# Substitutions in an antibody Fv against AP-4-A phosphorylase

Target, AP-4-A phosphorylase from Planctomycetota (residues unprefixed): MATDPLWAPWRLEYIKDPDRPKQPKNAGCFLCQYRDQPEKDREHFVFWRGEASFAVLNRFPYNNGHVLIAPLAHKGDITELNDEELLECQQELRVMTGLLREILNAQGFNIGLNLGEVAGAGLPGHLHWHLVPRWSGDSNFMTVIGDVNVIPQSLIALDELIRAKLNALT

Starting Fv (chains H: and L:, each numbered sequentially): VH: QITLKESGPTLVKPTQTLTLTCTFSGFRVSIFSVMYSWIRQPPGKALEWLASITRFGHTYNNPSLKSRLTVTKDTSKNQVVLTMTNMDPVDTATYYCARSVGQIGGRSAFNVWGQGTLVTVSS VL: DIQMTQSPSSLSTSVGDRVTITCRASQGISEYLAWYQQKPGKAPKLLIYAASSLQSGVASRFSGSGSGTDFTFTISSLQPEDVATYFCQQSLSNPWTFGQGTKLEIK

Folding the sequences together gives this model.
């Protein structure tokens, strides 16, 4: 009777919005909701807002420091992005990669996006880059990250540190 | 470090158009979007935001003055220019150029200011 | 437009005293509030952003707190060079609006 550890601990907690509505456009999209409620940025872990994009800490990360970077506009395909959206998202990825390496001593990163449901997109109508820090000894990080994911206090501390470091860069 | 300096006329007659230039110096390279704004302060009164222009050239104007304001940018000269039409004595104020930081969760905290220039509107 | 109201309009106190200034927004602005210091004839200087975050290079005796509509600015121990006008600004949305200011004097 083998239990699948990847199945039980972190995957179940990762699925938090089973009622994602199939609404016409951007209604019910959590990224649009976060975008439109800047008064709740601390609650939503939106730590950066640019002219065409924003950045948020993933509350249900694969690894500690999992960042999402998305255009402000509700667009599901990279071919829909204009040059400003593309450039700004990539600049944010570049900055955050260096910052997370410094803050978390990350040894590597996975950067990418899932386009469409078939590719595993959880929110196919609003694309977002994943920036996922990695460490040697990955065999154990996935299990440990599940525990960090359920402790909101550690996300608050990371949010505060990221904001402080970004201010020092400006 | 970025510095800002306002230049333009100090005396303008009613109905005339005011043109002010903000020249910025220091690092030219920016890894983030920045926003330059014009903010004025009438003698003894509160600051009033007028208009802003972003890195990509998008502009925002105070709705109460929208039709009178134009802001443009010349990146080759490191300049932002404010044009304000139909000046009136109530527009007498110190005009500041300011740079805001939108990338750290505070959307328009103005972290760098020019020295300001007093513009008097008088017959 | 979000209106910002400061209290008091002026304040006179002694070197070494704790100074407290309050700011109220006409609607919720979360933490998007900044505090500035302005000396006569000078441009404003940013002290506090995001309600409680100290701007780089600003002395640690300055602090801010609050969220929503009610905010407080504090100088833990007043120094002679702190004589100035202090004002808040909501940084949530345009038109960005400023408080009317609090003039701080010694004695």

All structures and binding effects here are computed, not measured.

## Variant 1: H:His58Asp

The binder with H:His58Asp is a weaker predicted hit than the start. In CDR-H2, H:His58 hydrogen-bonds to Glu51 and Glu84. The variant cannot be placed reliably, but an aspartate between two carboxylates would plausibly be repelled. Histidine stays.

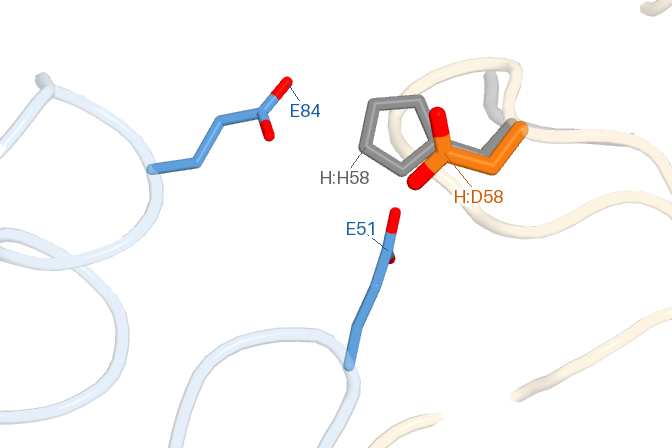
H:His58Asp overlaid on the earlier pose near Glu51 and Glu84, with the old side chain gray, the new one orange and target residues blue. Throughout, dashed lines are the polar contacts of just the one model drawn; the text follows the consensus of the predictions, so the two can differ.

## Variant 2: L:Ser30Glu

Here's my read on L:Ser30Glu: probably a loss in predicted affinity. This CDR-L1 serine rests against Glu39 and hydrogen-bonds to its backbone. Again the new pose is uncertain, though I suspect a longer, acidic side chain suits this acidic loop poorly. Serine stays.

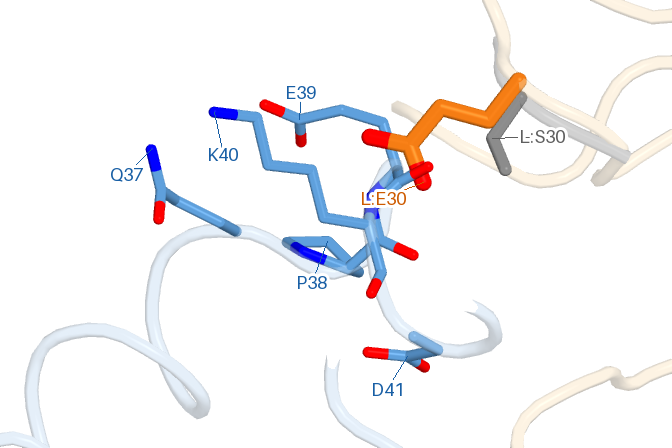
L:Ser30Glu overlaid on the earlier pose beside Pro38, Glu39 and Asp41.

## Variant 3: H:Gln103Phe

Carrying H:Gln103Phe, the binder is predicted to hold the target far more strongly than the start does. The CDR-H3 glutamine touches only Trp48. Phenylalanine also reaches Arg163, Leu166, Asn167 and Thr170, and its backbone hydrogen-bonds to that of Arg49. Filling the space between strand and helix likely explains the gain, even though H:Ile104 loses Leu166. This becomes the working design.

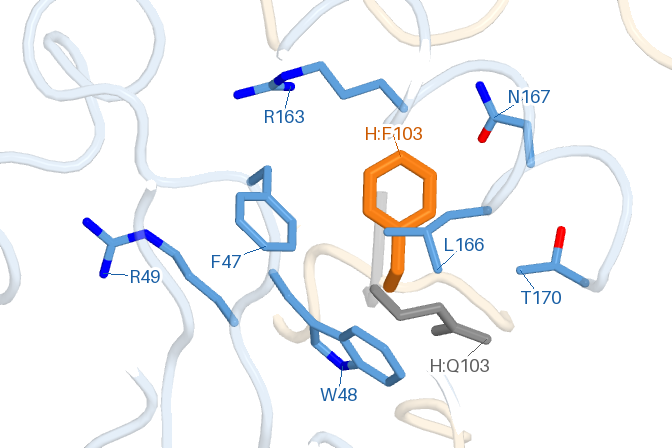
H:Gln103Phe among Trp48, Arg49, Arg163, Leu166, Asn167 and Thr170.

## Variant 4: H:Val101Asp and H:Phe103Met

With H:Val101Asp and H:Phe103Met, the binder is a weaker computed hit than the working design. Either residue at H:101 only grazes Thr170. Methionine still meets Trp48, Leu166 and Asn167, but gives up Arg163, Thr170 and the Arg49 backbone bond. Hydrogen bonds to Glu51 and Asn167 also disappear elsewhere. The flexible methionine or the added charge could be responsible, and neither is kept.

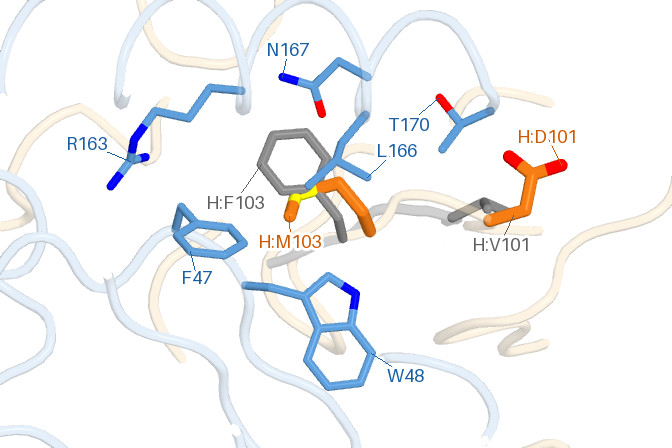
H:Val101Asp and H:Phe103Met near Trp48, Leu166, Asn167 and Thr170.

## Variant 5: H:Arg55Ser

My read on H:Arg55Ser is no real difference in predicted affinity. Serine preserves this CDR-H2 position's backbone hydrogen bond to Glu51, but loses the Glu88 salt bridge and Gln91 hydrogen bond as the pose shifts. Those links may barely repay the cost of shedding water. Arginine stays.

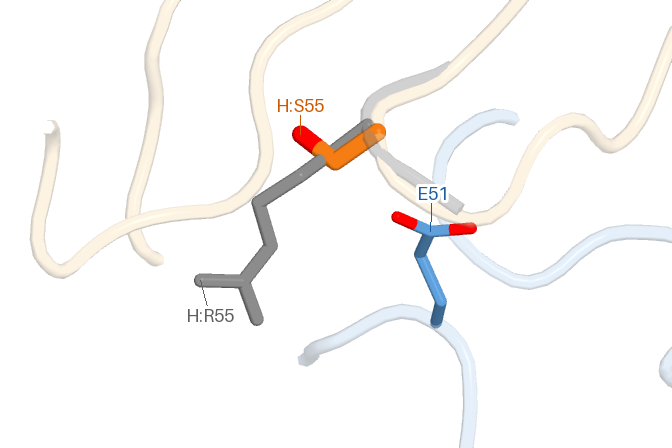
H:Arg55Ser beside Glu51, with the old binder overlaid on the new pose.

## Variant 6: H:Ile31Pro and H:Phe103Pro

Carrying H:Ile31Pro and H:Phe103Pro, the binder forms a stronger modelled interaction than the working design. In CDR-H1, H:Pro31 keeps the Val95 contact and adds Gln91. H:Pro103 retains Trp48, Leu166, Asn167 and the Arg49 backbone bond, but not Arg163 or Thr170. L:Tyr49 also loses its hydrogen bond to Asn167.

Proline restricts the backbone, so the loops may be better preorganized, although I can't separate the two effects. Both substitutions carry forward.

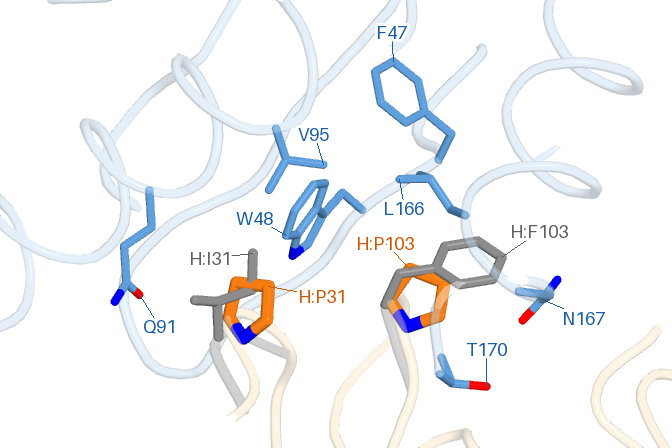
H:Ile31Pro and H:Phe103Pro with Trp48, Gln91, Val95, Leu166 and Asn167.

## Variant 7: H:Ile104Tyr

The binder with H:Ile104Tyr is predicted to be a comparable hit to the working design. The CDR-H3 isoleucine lies along Phe47, Trp48 and Arg49. Tyrosine trades the Trp48 contact for hydrogen bonds to Arg163 and the Phe47 backbone, apparently an even exchange. Isoleucine stays.

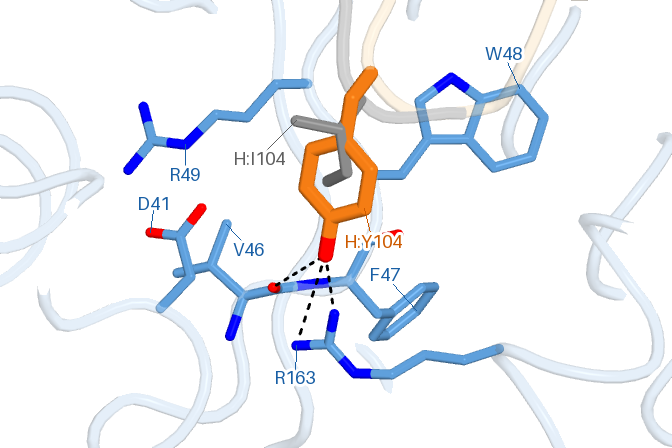
H:Ile104Tyr near Phe47, Trp48, Arg49 and Arg163.

## Variant 8: L:Tyr49Trp and L:Leu92Phe

I read L:Tyr49Trp plus L:Leu92Phe as probably neutral for computed affinity. Framework position L:49 still leans on Asn167, and L:92 in CDR-L3 still covers Pro38 and Glu39. The larger side chains find no new partners, and neither is adopted.

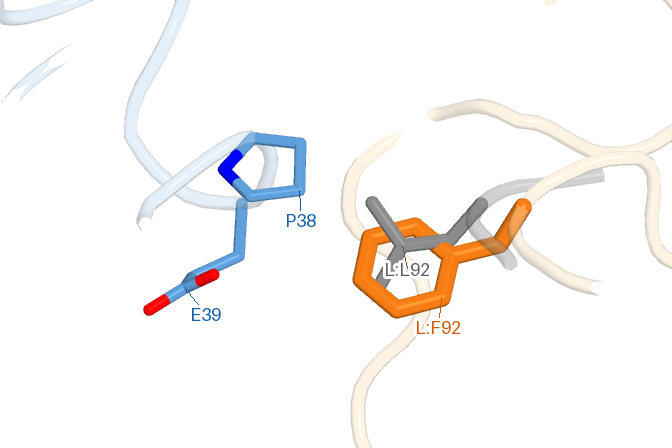
L:Leu92Phe beside Pro38 and Glu39.

## Variant 9: H:Met35Arg and H:Arg55Lys

With H:Met35Arg and H:Arg55Lys, the predicted interaction is stronger than the working design's. H:Met35 in CDR-H1 has no consistent target partner, whereas arginine forms a salt bridge with Glu51. H:Lys55 swaps hydrogen bonds to Glu51 and Gln91 for a salt bridge with Glu88. Nearby, H:Ser33 gains a hydrogen bond to Glu51 while H:Thr54 and H:Phe56 lose theirs.

Better charge pairing with this acidic patch is the likely reason. The credit belongs to the pair, and both join the working design.

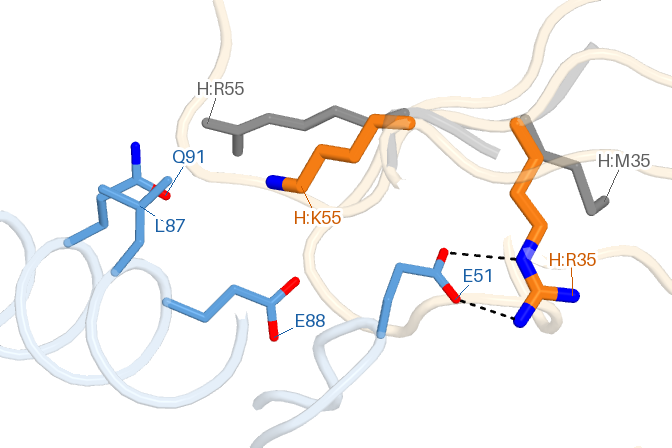
H:Met35Arg and H:Arg55Lys with Glu51, Leu87, Glu88 and Gln91.

## Variant 10: H:Pro31Ile and H:Arg107Gly

The binder with H:Pro31Ile and H:Arg107Gly is a far weaker predicted hit than the working design. Isoleucine keeps Val95 and adds Leu169. In CDR-H3, glycine removes arginine's contact with Pro38, along with a positive charge close to Arg49. The pose moves, and H:Gly105 loses its backbone bond to Arg49. Both substitutions could loosen their loops, outweighing any relief from repulsion. Both are dropped.

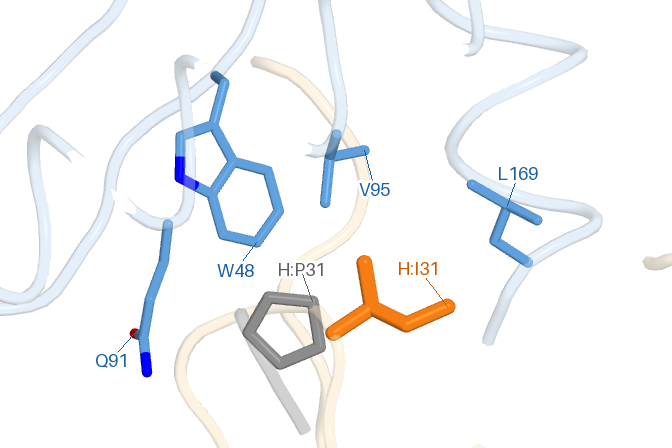
H:Pro31Ile near Trp48, Gln91, Val95 and Leu169.

## Variant 11: H:Pro103Gly

Here's my read on H:Pro103Gly: a large loss in expected affinity. The Arg49 backbone bond survives, but this residue no longer touches Leu166 or Asn167. The binder also shifts, and H:Ser33 loses Glu51. The backbone bond alone seems insufficient without a side chain to fill the space or restrain the loop. Proline stays.

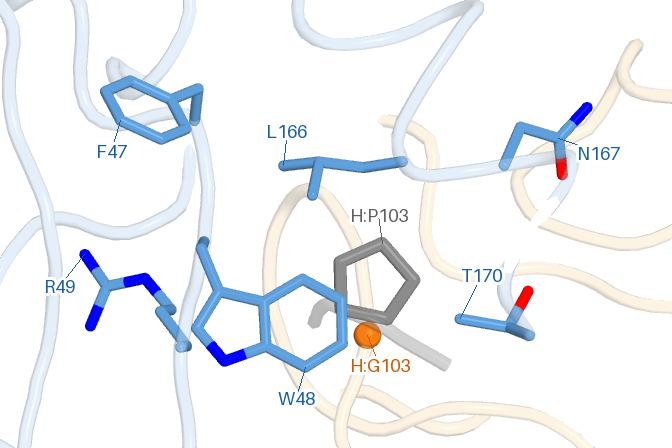
H:Pro103Gly beside Trp48, Arg49, Leu166 and Asn167.

## Variant 12: L:Tyr49His

Carrying L:Tyr49His, the binder roughly matches the working design in modelled strength. Tyrosine sits against Asn167, which the smaller histidine only brushes. Elsewhere, H:Lys55 loses its Glu88 salt bridge and H:Phe56 repacks. The Asn167 contact seems to contribute little from this position, and tyrosine is retained.

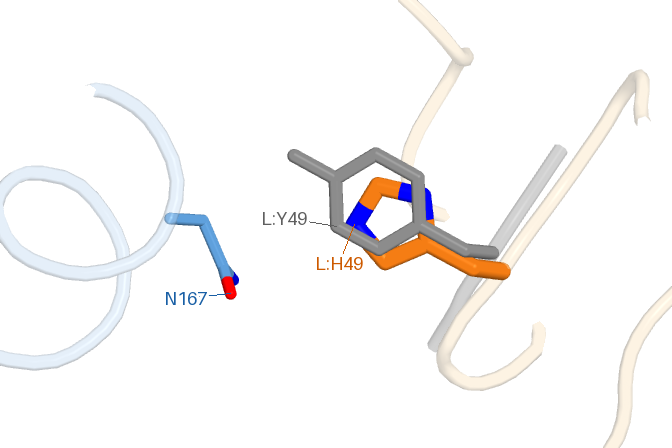
L:Tyr49His next to Asn167.

## Variant 13: L:Tyr32Phe

With L:Tyr32Phe, the binder is a comparable hit to the working design in the predictions. Removing the hydroxyl costs this CDR-L1 residue its hydrogen bond to Asp41, while the ring settles against Pro38, perhaps compensating. The working design is unchanged.

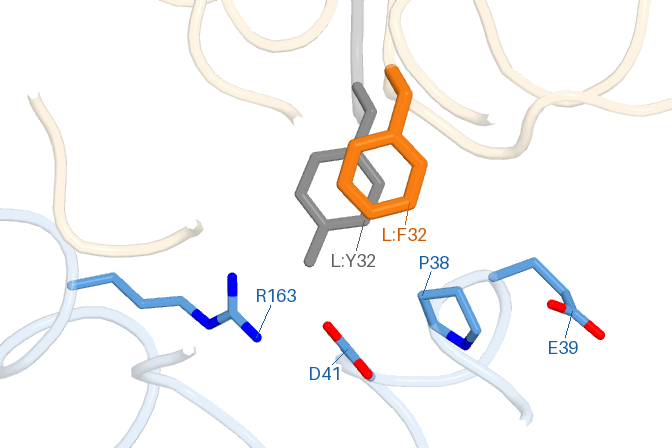
L:Tyr32Phe with Pro38, Glu39, Asp41 and Arg163.

## Variant 14: H:Gly105Leu and L:Gly28Leu

My read on H:Gly105Leu with L:Gly28Leu is probably no real change in predicted affinity. Neither leucine engages the target consistently, and L:Gly28 in CDR-L1 has no steady partner either. H:105 loses its Arg49 backbone bond and H:Arg107 leaves Pro38, while H:Pro103 picks up Trp48. The contacts don't clearly explain why those losses are tolerated. Neither substitution is kept.

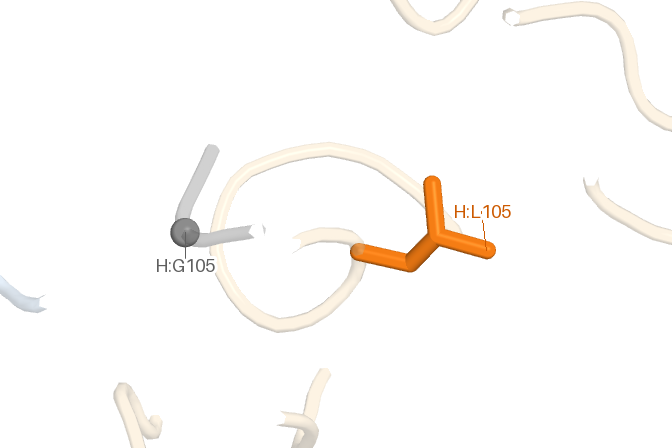
H:Gly105Leu with the old binder overlaid on the new pose and no target residue near enough to draw.

## The resulting design

The best design is variant 9, predicted to bind far more strongly than the start. It carries H:Ile31Pro, H:Met35Arg, H:Arg55Lys and H:Gln103Pro.

Its sequence: VH: QITLKESGPTLVKPTQTLTLTCTFSGFRVSPFSVRYSWIRQPPGKALEWLASITKFGHTYNNPSLKSRLTVTKDTSKNQVVLTMTNMDPVDTATYYCARSVGPIGGRSAFNVWGQGTLVTVSS VL: DIQMTQSPSSLSTSVGDRVTITCRASQGISEYLAWYQQKPGKAPKLLIYAASSLQSGVASRFSGSGSGTDFTFTISSLQPEDVATYFCQQSLSNPWTFGQGTKLEIK

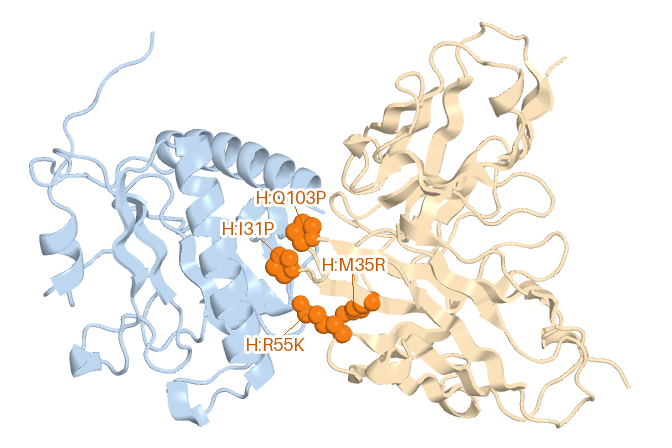
The final complex, with the target pale blue, the binder pale orange and side chains that differ from the start as orange spheres.

## What this target wants

The predictions most clearly favor a nonpolar ring at H:103, proline or phenylalanine, that covers Leu166 and Asn167 while the backbone pairs with Arg49. Around it, H:Pro31, H:Phe32 and H:Ile104 supply hydrophobic contact with Val95, Trp48 and their neighbors.

At the acidic patch of Glu51, Glu84 and Glu88, they favor cations and hydrogen-bond donors: H:His58, and H:Arg35 together with H:Lys55. On the light chain, they prefer small, neutral L:Ser30 beside Glu39. L:Glu31 pairs with Arg42 and Arg163, though its contribution is untested.

The models argue against acids at H:58 or L:30, glycine at H:103, and H:Pro31Ile combined with H:Arg107Gly. The aromatic substitutions tried at H:104, L:32, L:49 and L:92 are tolerated but bring no predicted gain.